Client: The target is tRNA-specific adenosine deaminase from Pseudomonadota: MGVDPLIDEKWMALAIEQAKQAQEVDEMPVGAILVQNNQLISSAHNQPISNNDPTAHAEIQLLRAAGKQLNNYRLSGTVLYVTLEPCAMCLGAIVHARISCVVFGAYDQKSGVCGSCIDLPNSQCFNHSINIQGGILANKCKELLQKFFKKKRKKTEK

The starting nanobody, numbered sequentially, is: EVQLLESGGGEVQPGGSLRLSCAASGFTISTNIMSWYRQAPGKQREWVSTIFKSGITDYAESVKGRFTISRDNAKNTLYLQMSSLRAEDTAVYYCAKLKGAVFVINDPNNYYWGQGTLVTVKP

In silico complex, binder last:
């Protein structure tokens, strides 16, 4: 079962705050939060352009920071909130980190691997099960992405 | 230039209260993630509380229910209201502004720091 919807909406709202920071620096507005025992452990937003790093997705950055701070690559008993359905790279990292639950906002029809493009969590490729739930504050998460891509089209129409 | 100036520390009896202030300049508090940390003698600096841009707050388990982080955006000032103080709360308290995009709990390397204000809870 998922977590309390009101608690999930609180944490997703904070992930959305991180996504808005990405938008302010012309990054795709994706934000992520890692929570353990109702306490925020780490947060990040998408930065592949800013960091010249194709792996600098919100999920990857927060997992690296949490692992370093906790001196443990296994982040068992944690919940990851992210504004957009994880891609294949991020899902793989999430599994390696032993994340107990992923809560995501908007579905990603192009690159999402948690039920949209493919359903990797329900494959038999992983030796660790993970609870995944999407759709939390999905409309707000989707609006940020739509505004970002609308701005990008306007900047290129000259 | 980022500047953080803490004040309001002092001596207090167990069970007492203090309010710490942090006057900020060179940036706007409301558009940044702000934290309080503390460092007891001989110990590592530890996270106390954070207030996020949206106003969402979070607290270390040891201070939940006793400490309240807040801000006054018009004065560009961060506050820590401390109550039910205990001997183990004795420490230098630091105001902190997050440098980068990545927040992680108890990672002091990613902040701008004030000089600190001493809080002493008498035994």
């Amino acid at each position: 079962m998922g977590v309390d919807p009101l608690i999930d909406e609180k944490w997703m709202a904070l992930a959305i705050e991180q996504a808005k920071q990405a938008q302010e620096v012309d990054e795709m507005p994706v934000g992520a939060i890692l929570v353990q025992n109702n306490q925020l452990i780490s947060s990040a937003h998408n930065q592949p352009i800013s960091n010249n790093d194709p792996t600098a997705h919100a999920e990857i950055q927060l997992l690296r920071a949490a692992g370093k701070q906790l001196n443990n690559y296994r982040l068992s008993g944690t919940v990851l909130y992210v504004t957009l359905e994880p891609c294949a790279m991020c899902l793989g990292a999430i599994v390696h980190a032993r994340i107990s639950c992923v809560v995501f906002g908007a579905y990603d029809q192009k690159s999402g691997v948690c039920g949209s493009c493919i359903d990797l969590p329900n494959s038999q490729c992983f030796n660790h099960s993970i609870n995944i739930q999407g759709g939390i504050l999905a409309n707000k998460c989707k609006e940020l992405l739509q505004k970002f891509f609308k701005k990008k089209r306007k900047k290129t129409e000259k | 230039e980022v500047q953080l100036l803490e004040s309001g520390g002092g001596e207090v009896q167990p069970g007492g209260s203090l309010r710490l202030s942090c006057a900020a300049s060179g940036f706007t508090i409301s558009t940044n993630i702000m934290s309080w940390y503390r460092q007891a003698p001989g110990k590592q600096r530890e996270w106390v509380s954070t207030i996020f841009k949206s106003g969402i707050t979070d607290y270390a388990e040891s201070v939940k229910g006793r400490f309240t982080i807040s801000r006054d955006n018009a004065k560009n000032t961060l506050y820590l209201q401390m109550s039910s103080l205990r001997a183990e709360d004795t420490a230098v308290y630091y105001c902190a502004k997050l440098k980068g995009a990545v927040f992680v709990i108890n990672d002091p390397n990613n902040y701008y720091w004030g000089q600190g204000t001493l809080v002493t809870v008498k035994p």

Consultant: Every structure and binding effect here is computed rather than measured.

Client: In the binder's CDR3, V104 packs against target S42, A65 and Q69, while I105 pairs backbones with target I41. Does V104Y with I105W hold the target more firmly?

Consultant: No, far less firmly in the prediction. No reliable pose emerges, but two large aromatics probably crowd this stretch.

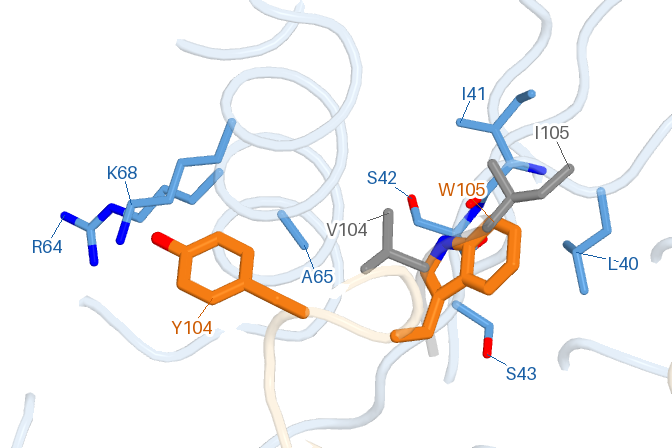
V104Y and I105W on the parent's pose near target I41, S42 and A65, with old side chains gray, new ones orange and target residues blue. Dashes in these pictures mark polar contacts in a single prediction; the description keeps to bonds found in a majority of the models.

Client: Binder F103 lies against target L40 and S42, and binder N106 has a backbone hydrogen bond to target Q69. With F103M and N106Q, is binding stronger or weaker?

Consultant: Weaker, as modelled, with the placement uncertain. Flexible methionine may replace the ring's packing poorly.

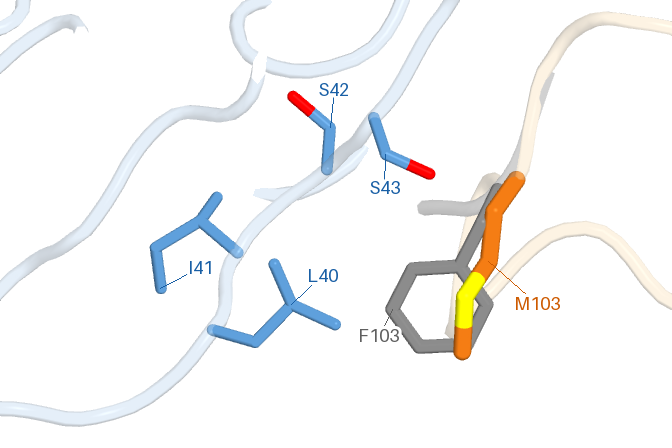
F103M beside target L40 through S43.

Client: Binder I56 touches target L14, and binder A101 touches target H45. Should I prioritize I56P with A101F?

Consultant: No, predicted binding falls sharply. The new contacts are unresolved; proline could distort CDR2, or phenylalanine could be too large.

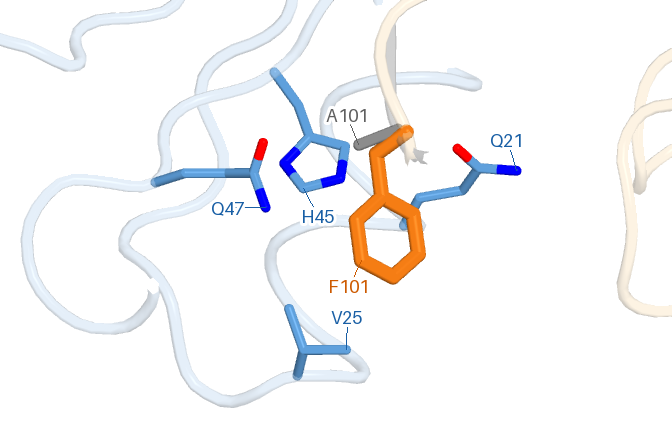
A101F near target Q21, V25, H45 and Q47.

Client: Y59H changes a residue whose backbone bonds to target Q39, and V104N changes the valine against target A65. Is this variant a poorer binder?

Consultant: Yes, it is predicted to be much poorer, without a dependable pose. Polar asparagine may be costly to bury where valine fits.

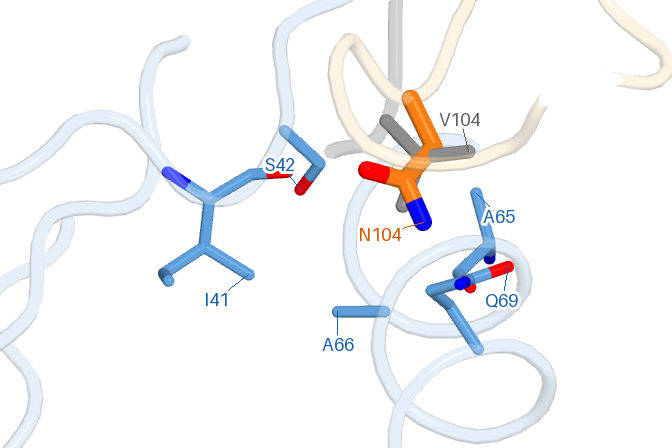
V104N overlaid on the parent's pose near target S42, A65 and Q69.

Client: Binder F52 rests on target L14 and L40, while binder D107 only grazes target Q69. Do F52H and D107Y tighten the hold?

Consultant: No, the computed hold is far looser and the pose unclear. Histidine plausibly suits those leucines less than the more hydrophobic phenylalanine.

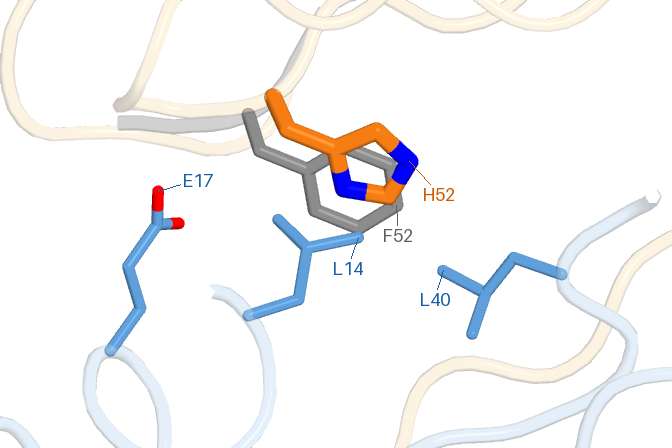
F52H near target L14, E17 and L40.

Client: K53R alters a CDR2 contact with target E17 and Q21, and N106D alters the residue bonded to target Q69. Stronger or weaker?

Consultant: Weaker, by prediction. With no trustworthy pose, I cannot separate arginine's bulk from aspartate's added charge.

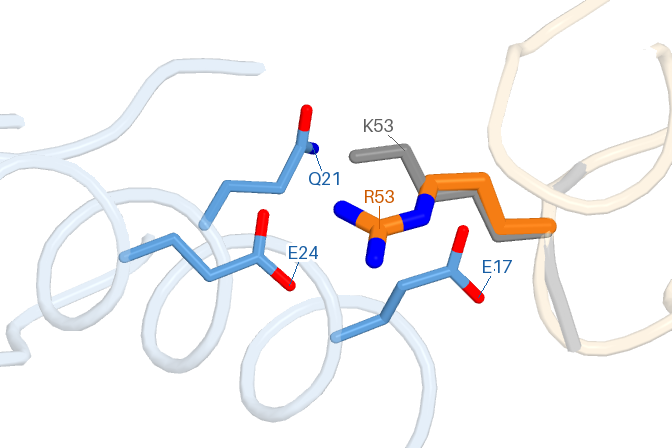
K53R on the parent's pose near target E17, Q21 and E24.

Client: Should I prioritize K53R paired instead with I105P, at the residue that pairs backbones with target I41?

Consultant: No, expected binding falls. The geometry is uncertain, but proline lacks an amide hydrogen and could interrupt strand pairing. K53R may also contribute.

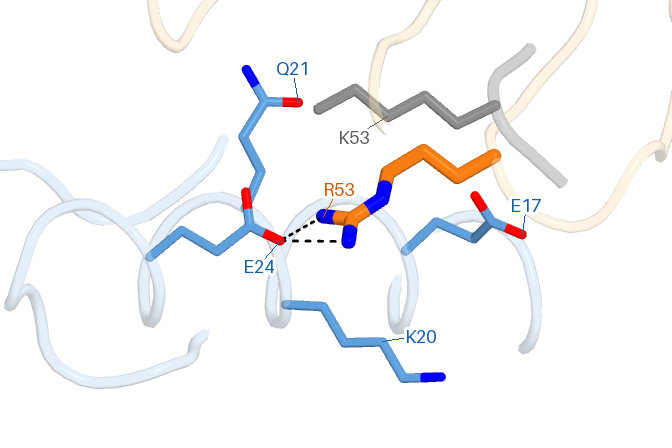
K53R near target E17, K20, Q21 and E24.

Client: Binder S54 hydrogen-bonds to target E17, near where binder F52 meets the leucines. Do F52R and S54R make a poorer binder?

Consultant: Yes, a far poorer one in the model, with no settled placement. Charge beside the leucines and crowding at the serine's site are both plausible causes.

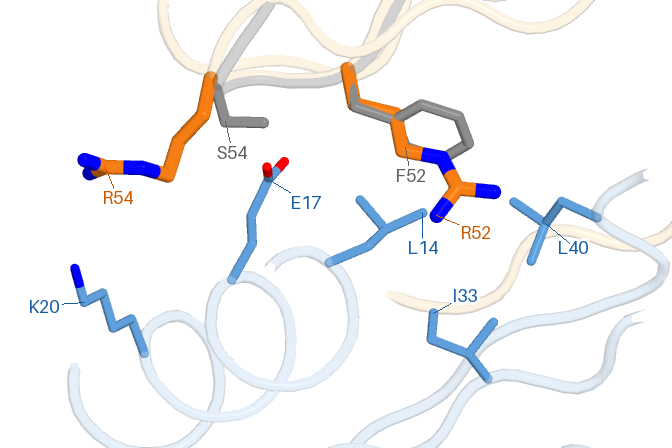
F52R and S54R on the parent's pose near target L14, E17 and L40.

Client: I56V shortens the side chain on target L14, and F103I replaces the ring on target L40. Is the target bound more firmly?

Consultant: No, much less firmly, the prediction says. No clear pose results, but hydrophobicity alone seems insufficient; reach and shape probably matter.

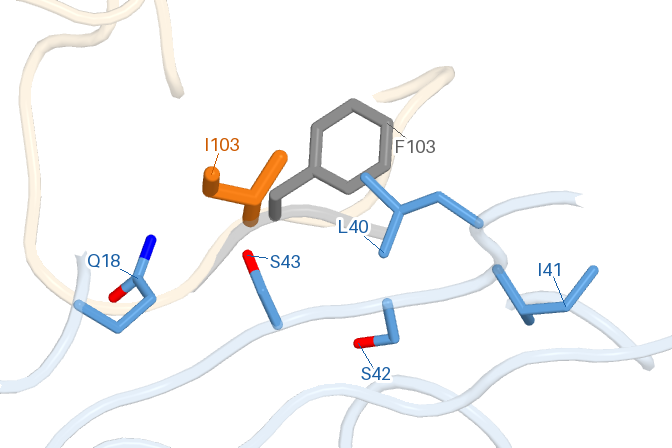
F103I near target Q18 and L40 through S43.

Client: Binder L98 has no consistent target contact, while V102 touches target A44 and Q61. Stronger or weaker with L98V and V102T?

Consultant: Stronger, as predicted, so this becomes the parent. T102 keeps target A44 but leaves Q61. Binder F103, I105 and D107 gain packing on target S43, L40 and Q69 respectively, while I105 loses its I41 packing and Q69 bond. CDR3 may settle differently, through either mutation.

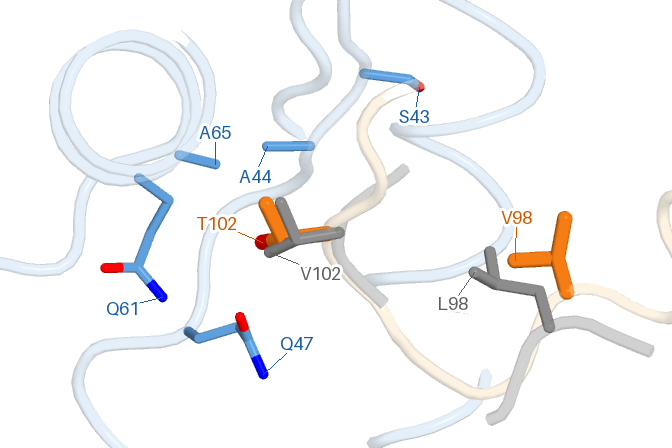
V102T and L98V with target S43, A44, Q47 and Q61.

Client: Binder I33 brushes target E17 and Q18, and binder T57 just reaches target K10. Is I33H with T57W worth prioritizing?

Consultant: No, modelled binding drops steeply, leaving no reliable pose. Light contact may not mean there is room for a ring.

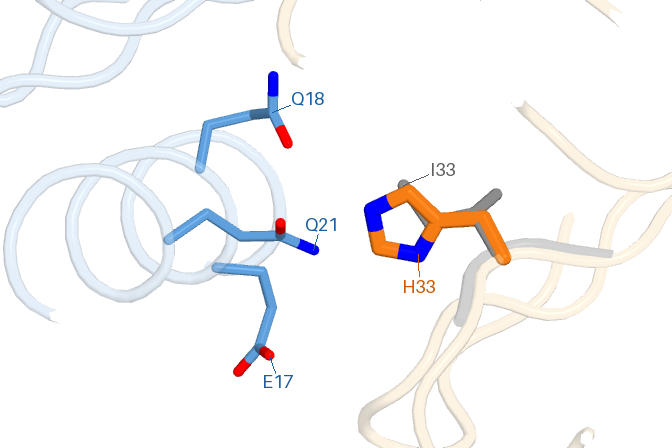
I33H near target E17, Q18 and Q21.

Client: In this parent, I56 touches target K10 and L14, and A101 lies against target H45 and Q47. Is the I56M, A101L variant poorer?

Consultant: Yes, far poorer by prediction. Its contacts are uncertain, but as with A101F, space at 101 may be limited. Both variants also change 56, however.

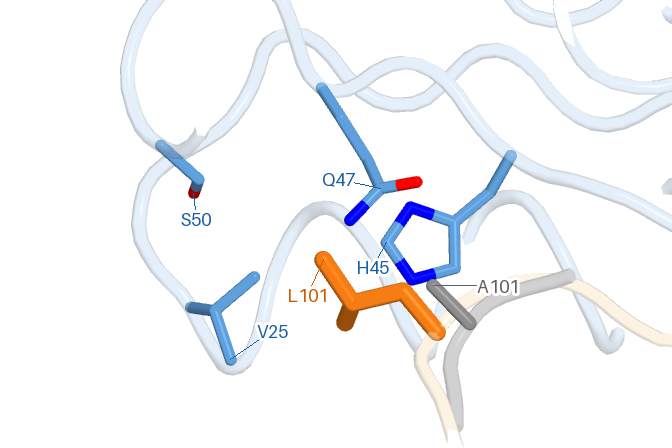
A101L on the parent's pose near target V25, H45, Q47 and S50.

Client: Binder D58 forms a salt bridge with target K10. Does D58L, together with A101P beside target H45, give a firmer hold?

Consultant: Yes, the predicted hold is firmer, and both mutations carry forward. L58 trades the salt bridge for packing against target W11, L14 and L40, while binder F52 exchanges target L40 for E17. P101 keeps alanine's contacts, including a backbone bond to target Q18. Leucine probably covers a hydrophobic patch, and proline may stiffen CDR3.

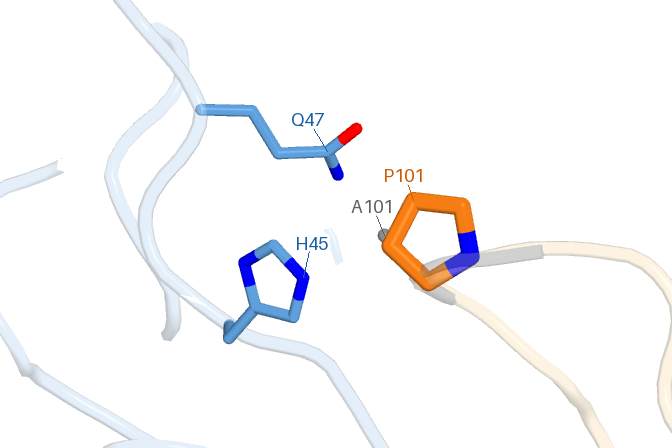
A101P beside target H45 and Q47.

Client: Binder T102 now touches target A44 and hydrogen-bonds to Q47; binder F103 covers target L40 and S43. Stronger or weaker with T102I and F103T?

Consultant: Much weaker, as computed. I102 swaps those contacts for target Q61. T103 keeps the backbone pairing with target S43 and adds a hydrogen bond there, but loses the ring's packing, and binder V104 leaves target S42. The extra bond apparently cannot repay those losses.

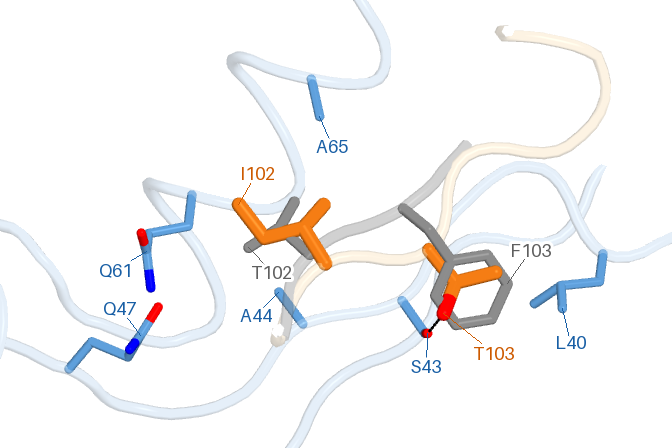
T102I and F103T near target L40, S43, A44, Q47 and Q61.

Client: Should I prioritize S54R with L58Y, changing the serine on target E17 and the leucine on target W11, L14 and L40?

Consultant: No, expected binding falls a long way, and the pose is unresolved. Either larger side chain might crowd the target's helix.

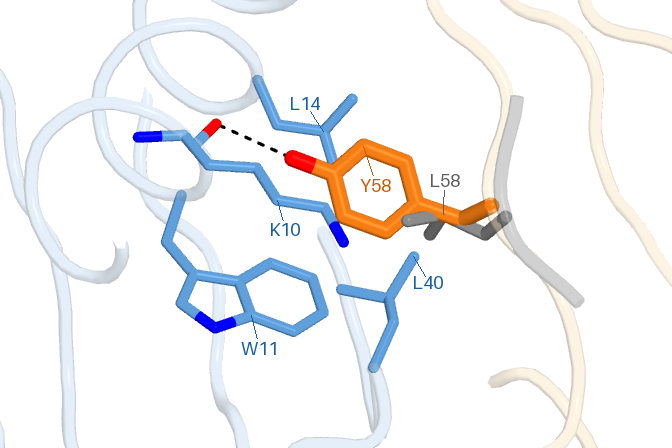
L58Y near target K10, W11, L14 and L40.

Client: Neither binder T31 in CDR1 nor Y111 in CDR3 touches the target steadily. Do T31Q and Y111F make a poorer binder?

Consultant: No, a better one in the prediction, and it becomes the parent. Neither new residue makes a lasting target contact, so the contacts do not explain the gain.

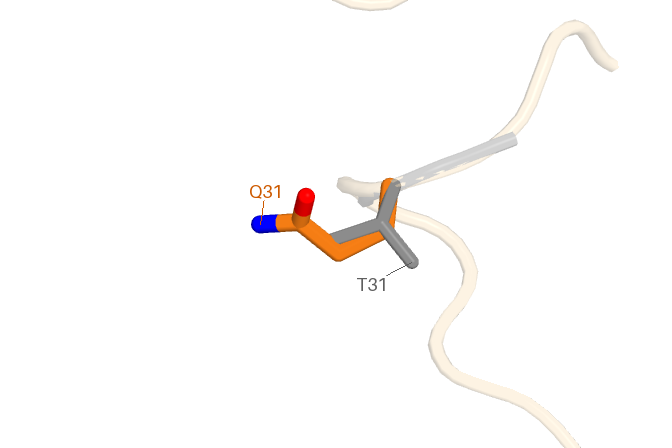
T31Q, with no target residue close enough to draw.

Client: P101A and F103A trim the side chains against target H45 and L40 respectively. Is the target held more firmly?

Consultant: No, far less firmly as modelled, with no convincing pose. Earlier parents tolerate alanine at 101, so losing the aromatic ring is the likelier cause.

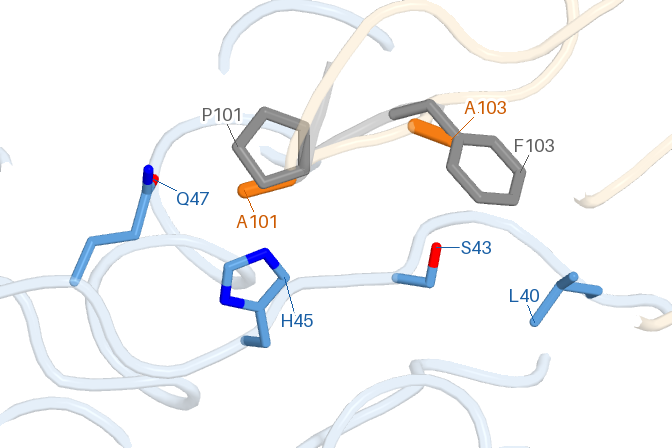
P101A and F103A near target L40, S43, H45 and Q47.

Client: Binder L58 and I105 both touch target L40. Stronger or weaker with L58F and I105V?

Consultant: Far weaker, by prediction. F58 keeps target W11 and L14 but trades L40 for K10, which binder I56 and T57 now also contact. V105 retains its contacts and adds packing on target I41. The ring may fit the patch badly, though the contacts hardly explain so large a drop.

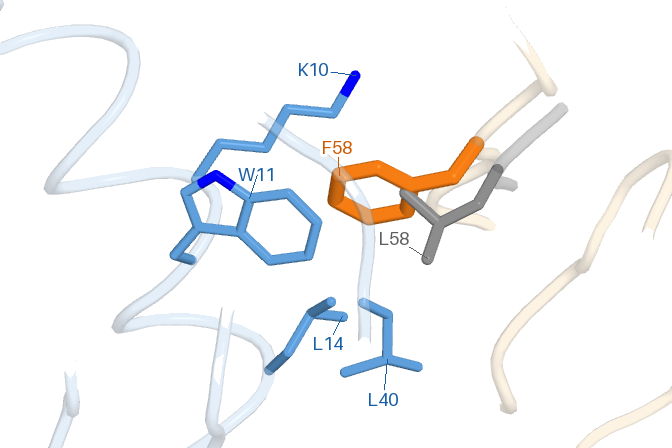
L58F near target K10, W11, L14 and L40.

Client: Which design comes out best overall?

Consultant: The one carrying T31Q, D58L, L98V, A101P, V102T and Y111F, predicted to bind far better than the start, with a confidently modelled interface: EVQLLESGGGEVQPGGSLRLSCAASGFTISQNIMSWYRQAPGKQREWVSTIFKSGITLYAESVKGRFTISRDNAKNTLYLQMSSLRAEDTAVYYCAKVKGPTFVINDPNNFYWGQGTLVTVKP

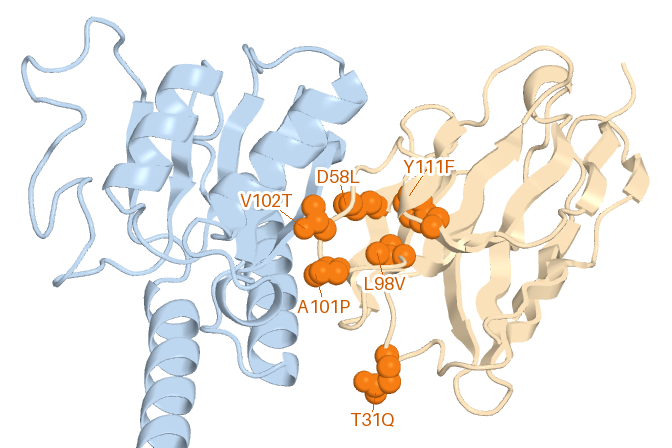
The final complex, with the target pale blue, the binder pale orange and side chains that differ from the start as orange spheres.

Client: What does this target want from a binder?

Consultant: The predictions favor CDR3 running along the target's strand, with binder 103 and 105 pairing backbones with target S43 and I41. In that loop they favor compact proline at 101, threonine at 102 to bond with target Q47, phenylalanine at 103 over target L40, and branched hydrophobic V104 and I105.

In CDR2, they favor hydrophobic F52, I56 and L58 around target L14, small polar S54 bonding to target E17, and K53 forming a salt bridge with target E24.

Because the mutations come in pairs, individual preferences remain inferences. Still, the predictions argue against aromatics at binder 58, arginine at 52 through 54, bulky side chains at 101 or 104, proline at 56 or 105, and, most consistently, giving up the ring at 103.